# Fitting a helical minibinder to acyloxyacyl hydrolase

The starting design was a 73-residue minibinder whose two helices lay across the strands of its target, an acyloxyacyl hydrolase from Gammaproteobacteria.

Target sequence: MITLLQTLGRVVTVAAGVMPLAASASWMAGIELGRTETGGELVRLGISGPRAYALGQTGTWSWDVTPEMVVGRWSDGEYDRSVWEVGVTPLFAAHRAVSAGQIGINFGIGAHLLSAVRFEDRRLGSAFQFGDHIGVEWRSPSGRWTLGYRYQHLSNASIQPPNDGVEFHLLRLDWSF

Starting design: DDDDDDLDEFLRAILGLLEAMAEFLEAVLRELKRRMDDDDDDDDRKLYRAVYKQYRFVRRQIARLRRILRARR

Modelled complex:
């Protein structure tokens, strides 16, 4: 039997086995607001760290990966359904400097655990979902603030039918400390 | 020309991100395989198959982008 804690534990354990721990820390915390095409809403709080792990560069672009964790709640008034979630995502991002800070593109394939398997008129099939996203972001010149847009698709990759999926348009604001 | 060079840099950065993601997913798959060899757990098998689907998708995008970059040379 798969439980929420066992599934999250497996994902965390596998990720920890393949990612080195940082000697120093650099964290971001943020809020993410989202909507589905049918009016559903999402709020998430997130934390990313302990650092961005540099992976490469070409020309003026550099790229890295950062562990990202979120907790969130989805809600809608039409079907009166809500879902709580936790998620862990390796966030892959490429950035280049511009006169007003940095611009970047990011994507990730994350693991999410949901408290329910229905949202709006959607049947999600399992508490486990992949959260696949692509996004763009801007980082302020000081590096303190990051503002982003993401398009995210959650689905269970047909591990457990039904697998209707859900798509969110997301706005995200992160503060670096 | 400068515009073509900028686009090539961007596409190569996207390729680098996709390749890094594929390497991460390969490491996840290797870890899941090791766990299944130690303990034949049905839940680990289901997760392996799901991660493998994600990995294959990323590999297809890498192949597509490599073709685009070759055509631009």
């Amino acid at each position: 039997m798969i439980t929420l804690l066992q599934t999250l534990g497996r994902v965390v354990t596998v990720a920890a086995g393949v990612m080195p721990l940082a000697a120093s820390a650099s964290w971001m915390a943020g809020i993410e607001l989202g909507r589905t095409e049918t009016g559903g809403e999402l709020v998430r709080l997130g934390i990313s760290g302990p650092r961005a792990y540099a992976l490469g560069q070409t020309g003026t672009w550099s790229w890295d990966v950062t562990p990202e964790m979120v907790v969130g709640r989805w809600s809608d008034g039409e079907y009166d359904r809500s879902v709580w979630e936790v998620g862990v995502t390796p966030l892959f991002a490429a950035h280049r400097a511009v006169s007003a800070g940095q611009i970047g593109i990011n994507f990730g394939i994350g693991a999410h655990l949901l408290s329910a398997v229905r949202f709006e008129d959607r049947r999600l099939g399992s508490a486990f979902q992949f959260g696949d996203h692509i996004g763009v972001e801007w980082r302020s010149p000081s590096g303190r603030w990051t503002l982003g847009y993401r398009y995210q698709h959650l689905s269970n990759a047909s591990i457990q039918p039904p697998n209707d999926g859900v798509e969110f348009h997301l706005l995200r604001l992160d503060w670096s400390f | 020309d400068d515009d073509d060079d900028d686009l090539d840099e961007f596409l190569r950065a996207i390729l680098g991100l996709l390749e890094a993601m594929a390497e991460f997913l390969e490491a996840v798959l290797r870890e899941l395989k090791r766990r299944m060899d130690d303990d034949d757990d049905d839940d680990d098998r289901k997760l392996y198959r799901a991660v493998y689907k994600q990995y294959r998708f990323v590999r297809r995008q890498i192949a597509r982008l490599r073709r685009i970059l070759r055509a631009r040379r």

The binder's first helix covered target Trp61, Trp63, Phe92 and Phe107, while its second reached target Phe128, Phe130, Asp132 and the loop around Ile159. All structures and shifts in binding were computed, not measured. Each variant was made from, and compared with, the best design so far, called the reference. Changes always refer to the binder.

## Glycine 16 to tryptophan, aspartate 43 to phenylalanine, valine 51 to phenylalanine

Together these changes were predicted to diminish binding sharply. Binder Trp16 leaned on target Trp63, which glycine had grazed, but binder Ala13 lost that contact. Position 43 moved from target Ile2 to Thr7, and position 51 stayed on target Phe130. The added bulk may have disturbed the fit.

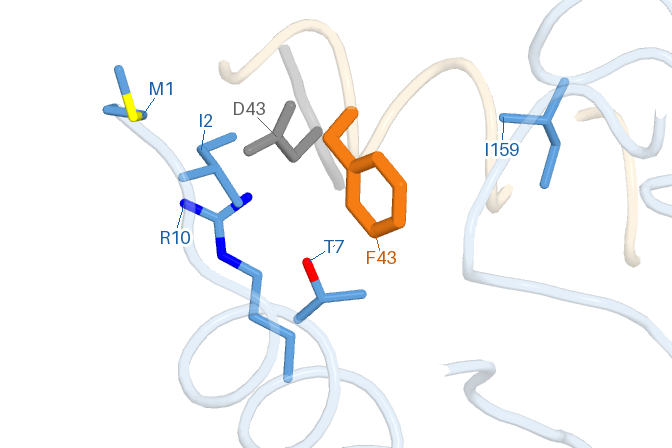
Aspartate 43 to phenylalanine near target Ile2 and Thr7, with the old side chain gray, the new orange and target residues blue. These views use one predicted model apiece and draw its polar contacts as dashes; the text follows the consensus of the predictions, so the two can differ.

## Leucine 17 to phenylalanine, methionine 21 to leucine, aspartate 41 to asparagine

The modelled interaction got far weaker, leaving no reliable pose. Binder Leu17 and Met21 had both nestled against target Phe92 and Phe107, where a rigid ring or branched chain might fit poorly. Neutralizing binder Asp41 also ruled out its salt bridge to target Arg10.

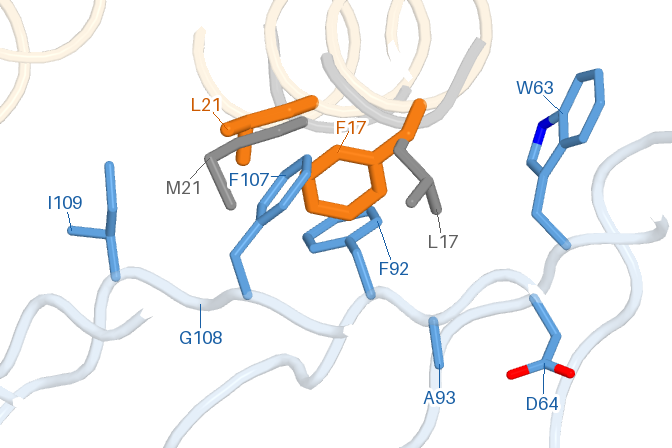
Leucine 17 to phenylalanine and methionine 21 to leucine, overlaid on the reference pose by target Phe92 and Phe107.

## Leucine 47 to valine, valine 58 to tyrosine

This pair was predicted to be very damaging. Binder Leu47 had rested on target Phe128, whereas the shorter valine only brushed target Ile159. Binder Tyr58 and Leu25 gained packing on target Ile109, but binder Gln54 left target Phe130. Losing those aromatic contacts may have outweighed the gains.

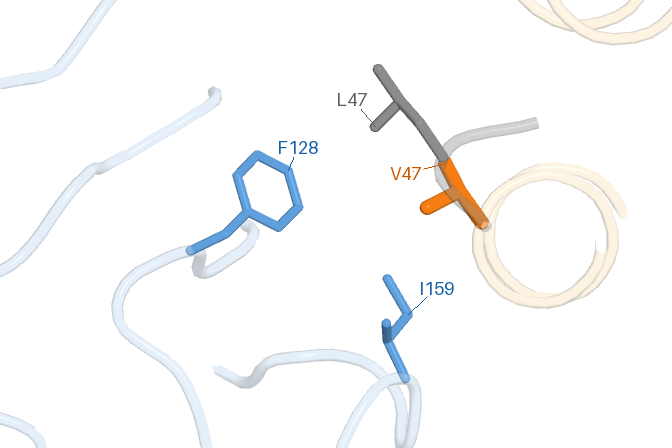
Leucine 47 to valine beside target Phe128 and Ile159.

## Glycine 16 to asparagine, aspartate 44 to leucine, alanine 50 to glycine

The modelled interaction got stronger, and this variant became the reference. Unlike glycine, binder Asn16 hydrogen-bonded to target Thr58 and packed against Trp63. Position 44 traded its salt bridge with target Arg10 for packing, while position 50 loosened its hold on target Phe130 and Ile159. The new hydrogen bond plausibly helped, although no change was tested alone.

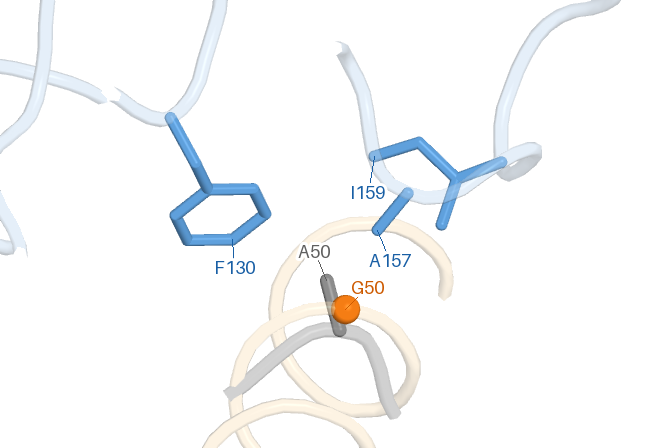
Alanine 50 to glycine near target Phe130, Ala157 and Ile159.

## Leucine 25 to isoleucine, arginine 35 to lysine

Predicted binding hardly moved, so the reference stayed. Either side chain at position 25 merely skimmed target Ile109. Binder Arg35 had touched target Val14, while lysine sat near the similarly charged target Arg10, at no apparent net cost.

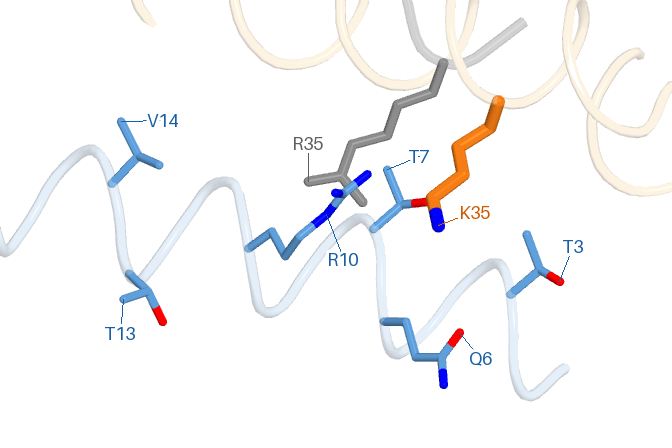
Arginine 35 to lysine near target Arg10 and Val14.

## Alanine 13 to valine, isoleucine 14 to valine

These changes were predicted to boost binding and were carried into a new reference. Binder Ala13 had packed only against target Trp61, but valine also reached target Thr58, Trp63 and Ala94. Position 14 retreated from target Ile105 and Phe107, and binder Phe24 and Ala27 left target Val18. Better filling at position 13 seemed the likelier benefit, though it was not isolated.

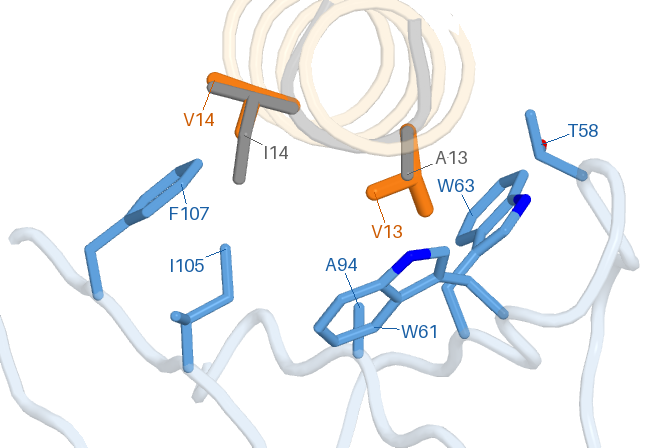
Alanine 13 and isoleucine 14 to valine among target Trp61, Trp63, Ile105 and Phe107.

## Leucine 17 to tyrosine, methionine 21 to isoleucine, phenylalanine 24 to leucine

Predicted binding fell steeply, and no dependable pose emerged. All three original residues had shared target Phe92, with binder Phe24 also covering target Pro90. Reshaping them together probably spoiled a close hydrophobic fit.

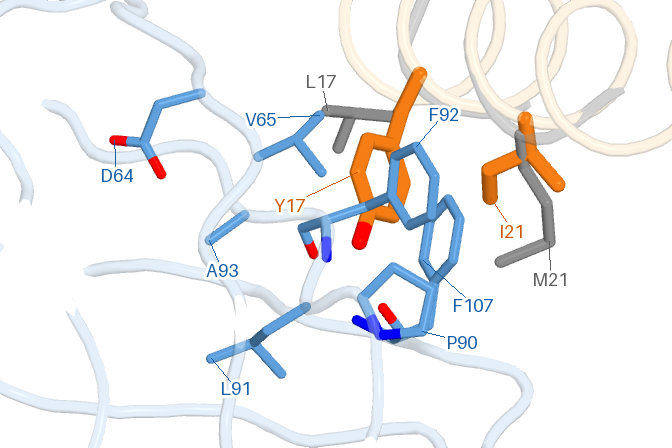
Leucine 17 to tyrosine and methionine 21 to isoleucine, overlaid on the reference pose by target Phe92 and Phe107.

## Glutamate 23 to arginine, glutamate 31 to alanine

Both changes were predicted to be tolerated, but were not kept. Neither position steadily touched the target before or after, which may explain why their charges mattered little.

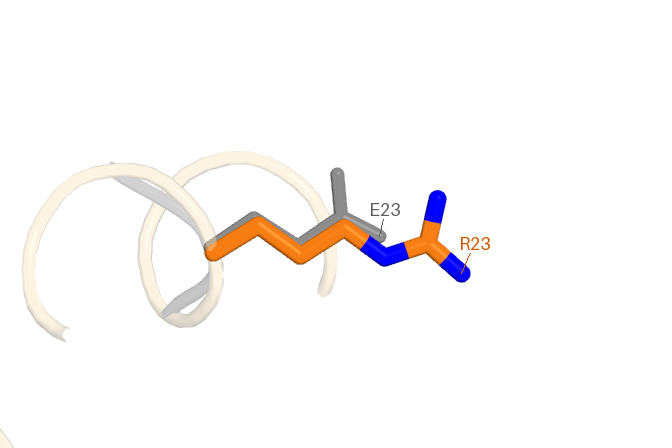
Glutamate 23 to arginine, with no target residue close enough to draw.

## Leucine 18 to phenylalanine, methionine 36 to isoleucine

The modelled interaction was essentially unchanged, as was the reference. Binder Phe18 lay against target Phe107 just as leucine had, suggesting room for a ring. Position 36 remained outside the interface.

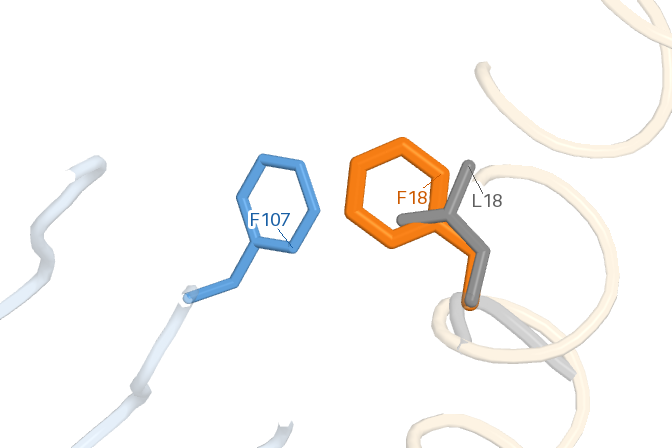
Leucine 18 to phenylalanine beside target Phe107.

## Valine 13 to threonine, leucine 17 to tryptophan

This combination was predicted to be severely damaging, with no trustworthy pose. Threonine brought a hydroxyl to where valine had met target Trp61 and Trp63. Tryptophan may have been too large for leucine's place among target Trp63, Phe92 and Phe107.

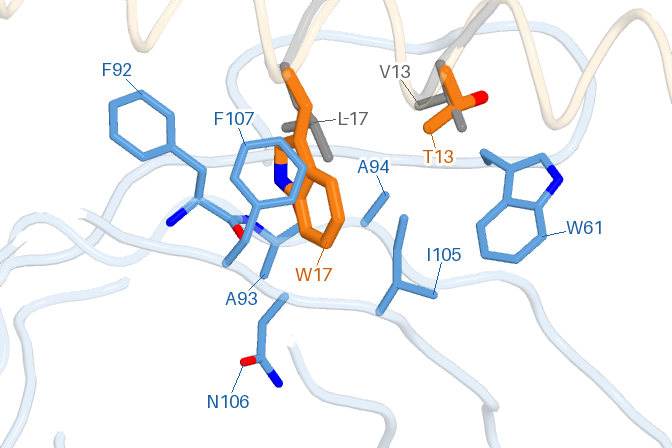
Valine 13 to threonine and leucine 17 to tryptophan, overlaid on the reference pose by target Trp61, Phe92 and Phe107.

## Asparagine 16 to tyrosine, alanine 20 to isoleucine, methionine 21 to valine

The modelled interaction became much weaker and its pose uncertain. The variant gave up the amide bonded to target Thr58 and enlarged a small residue facing target Phe92. Valine probably also lacked methionine's reach toward target Gly108 and Ile109.

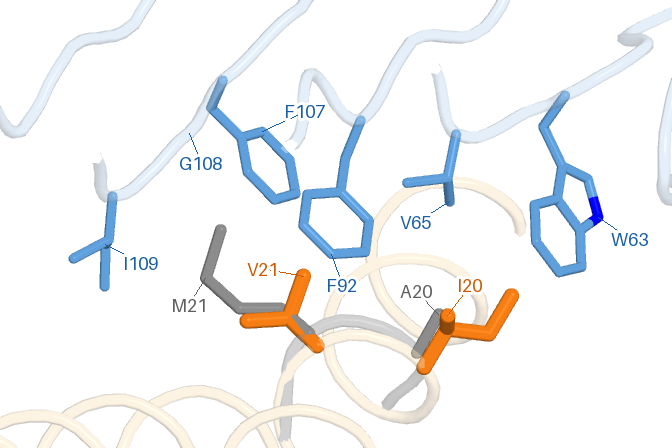
Alanine 20 to isoleucine and methionine 21 to valine, overlaid on the reference pose by target Phe92 and Ile109.

## Glutamate 9 to aspartate, lysine 46 to alanine

Predicted binding held level, and the reference stood. The shorter side chains lost hydrogen bonds to target Thr60 and Gln160, respectively, and packed more loosely. Those bonds may have been worth little, or been offset as binder Phe24, Ala27 and Val28 picked up target Val18 or Val14.

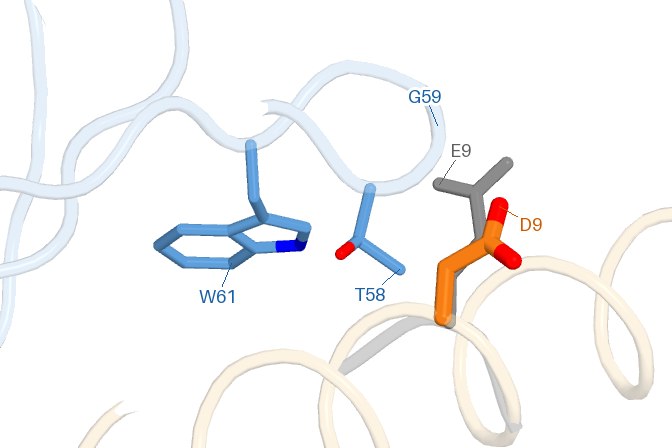
Glutamate 9 to aspartate near target Thr58, Gly59 and Trp61.

## Leucine 18 to isoleucine, leucine 47 to methionine

These changes were predicted to be neutral and were set aside. Binder Ile18 still met target Phe107. Binder Met47 kept target Phe128 and added Ile159, suggesting that it had the length valine had lacked.

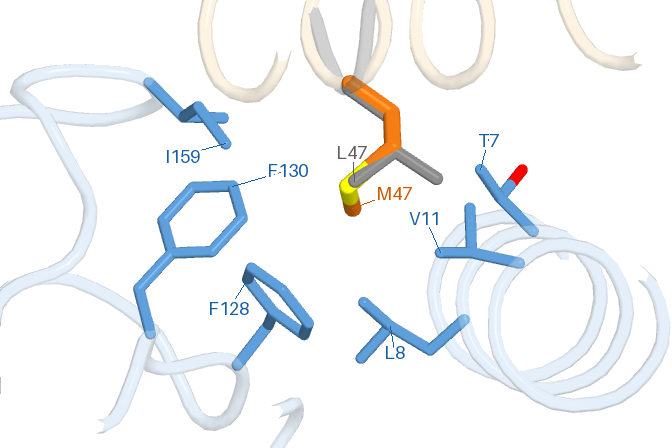
Leucine 47 to methionine near target Phe128, Phe130 and Ile159.

## Leucine 17 to isoleucine, leucine 18 to tryptophan, glutamine 54 to isoleucine

A large loss of binding was predicted, without a credible pose. Altered branching and added bulk beside target Phe107 may have upset the first helix. In the second, isoleucine could not reproduce glutamine's hydrogen bond to target Asp132.

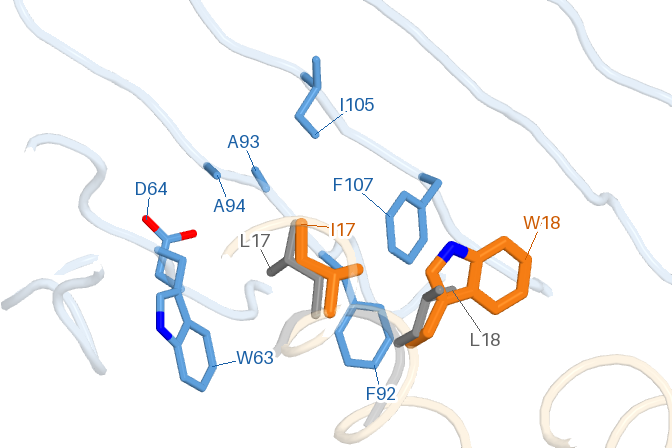
Leucine 17 to isoleucine and leucine 18 to tryptophan, overlaid on the reference pose by target Phe92 and Phe107.

## Glutamate 9 to aspartate, glutamine 54 to arginine

The modelled interaction stayed about as strong, leaving the reference in place. Binder Arg54 retained target Ile109 and Phe130, formed a salt bridge with Asp132 and hydrogen-bonded to Ser155. However, the pose shifted, and binder positions 9 and 53 lost their bonds to target Thr60 and Ala157, perhaps cancelling any gain.

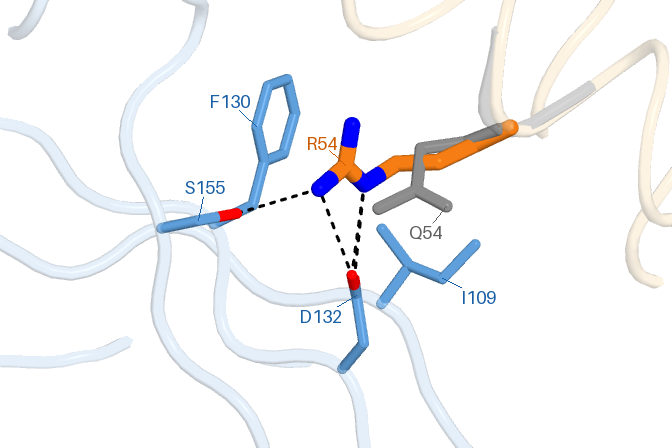
Glutamine 54 to arginine among target Ile109, Phe130, Asp132 and Ser155.

## Leucine 7 to isoleucine, leucine 18 to phenylalanine, glutamine 54 to glutamate

This variant was predicted to be tolerated, without displacing the reference. Position 7 made no lasting contact, and binder Phe18 again met target Phe107. Binder Glu54 kept its packing but replaced the hydrogen bond to target Asp132 with a like-charge encounter. The contacts did not explain why this cost so little.

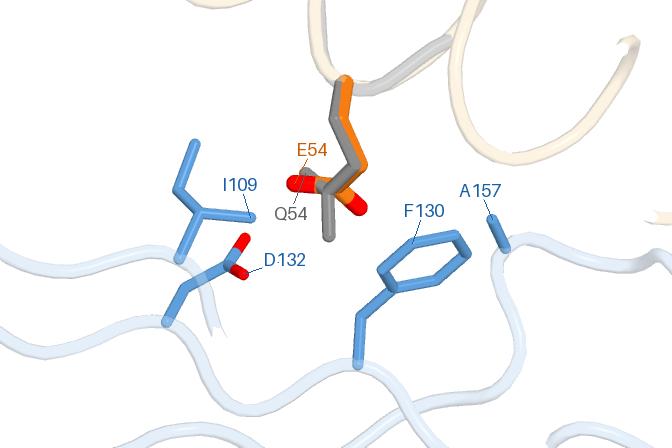
Glutamine 54 to glutamate near target Ile109, Phe130 and Asp132.

## Leucine 47 to methionine, lysine 53 to glutamate, glutamine 54 to phenylalanine

These changes were predicted to diminish binding greatly, and the pose was unresolved. Since binder Met47 had been accepted earlier, suspicion fell on the others. Glutamate lacked lysine's ability to donate a hydrogen bond to the backbone of target Ala157, and phenylalanine put a nonpolar ring where glutamine had met target Asp132.

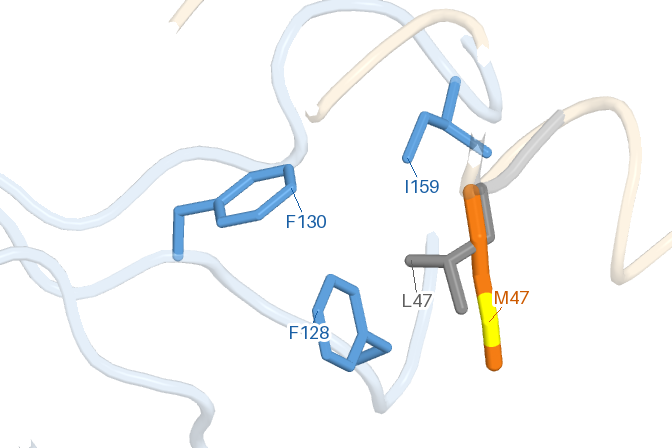
Leucine 47 to methionine, overlaid on the reference pose by target Phe128, Phe130 and Ile159.

## Glutamate 9 to glycine, leucine 18 to isoleucine, valine 51 to arginine

The modelled interaction weakened drastically, with no convincing pose. Binder Ile18 had been tolerated before. Glycine removed the side chain facing target Gly59 and Thr60 and may have loosened the helix, while arginine introduced charge where valine had covered target Phe130.

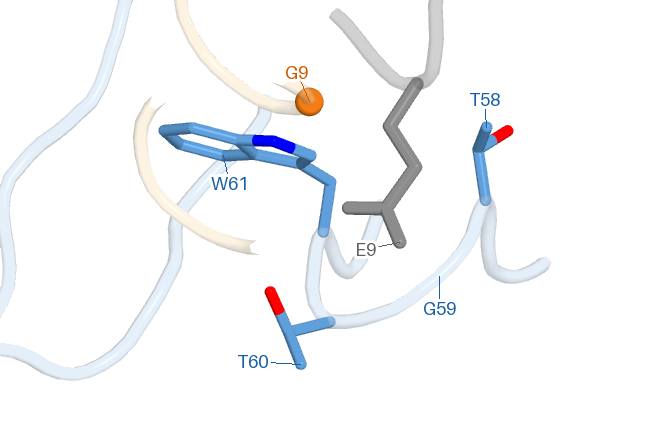
Glutamate 9 to glycine beside target Gly59 and Thr60.

## What this target wants from a binder

The best design carried alanine 13 to valine, isoleucine 14 to valine, glycine 16 to asparagine, aspartate 44 to leucine and alanine 50 to glycine. It was predicted to bind far better than the starting design, through a confidently modelled interface.

Final design: DDDDDDLDEFLRVVLNLLEAMAEFLEAVLRELKRRMDDDDDDDLRKLYRGVYKQYRFVRRQIARLRRILRARR

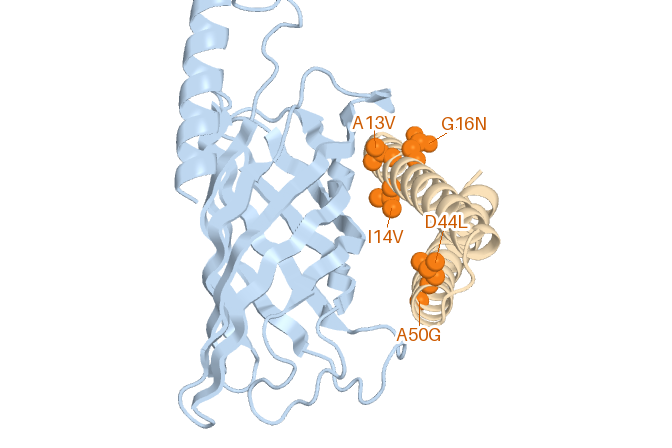
The final complex, with the target pale blue, the binder pale orange and side chains differing from the start as orange spheres.

On the binder's first helix, the predictions favored a hydrophobic stripe of Phe10, Val13, Leu17, Ala20, Met21 and Phe24 over the target's aromatic strands, edged by a modest polar residue, Asn16. Position 18 accepted leucine, isoleucine or phenylalanine.

On the second helix, they favored leucine or methionine at 47 against target Phe128, valine at 51 against target Phe130, and Lys53 toward the backbone of target Ala157. Position 54 suited a long polar side chain of any charge.

They argued against replacing binder Leu17 or Met21, placing aromatics at 16, shortening 47, enlarging 51 or making 54 hydrophobic, although each of these warnings came from changes made in combination.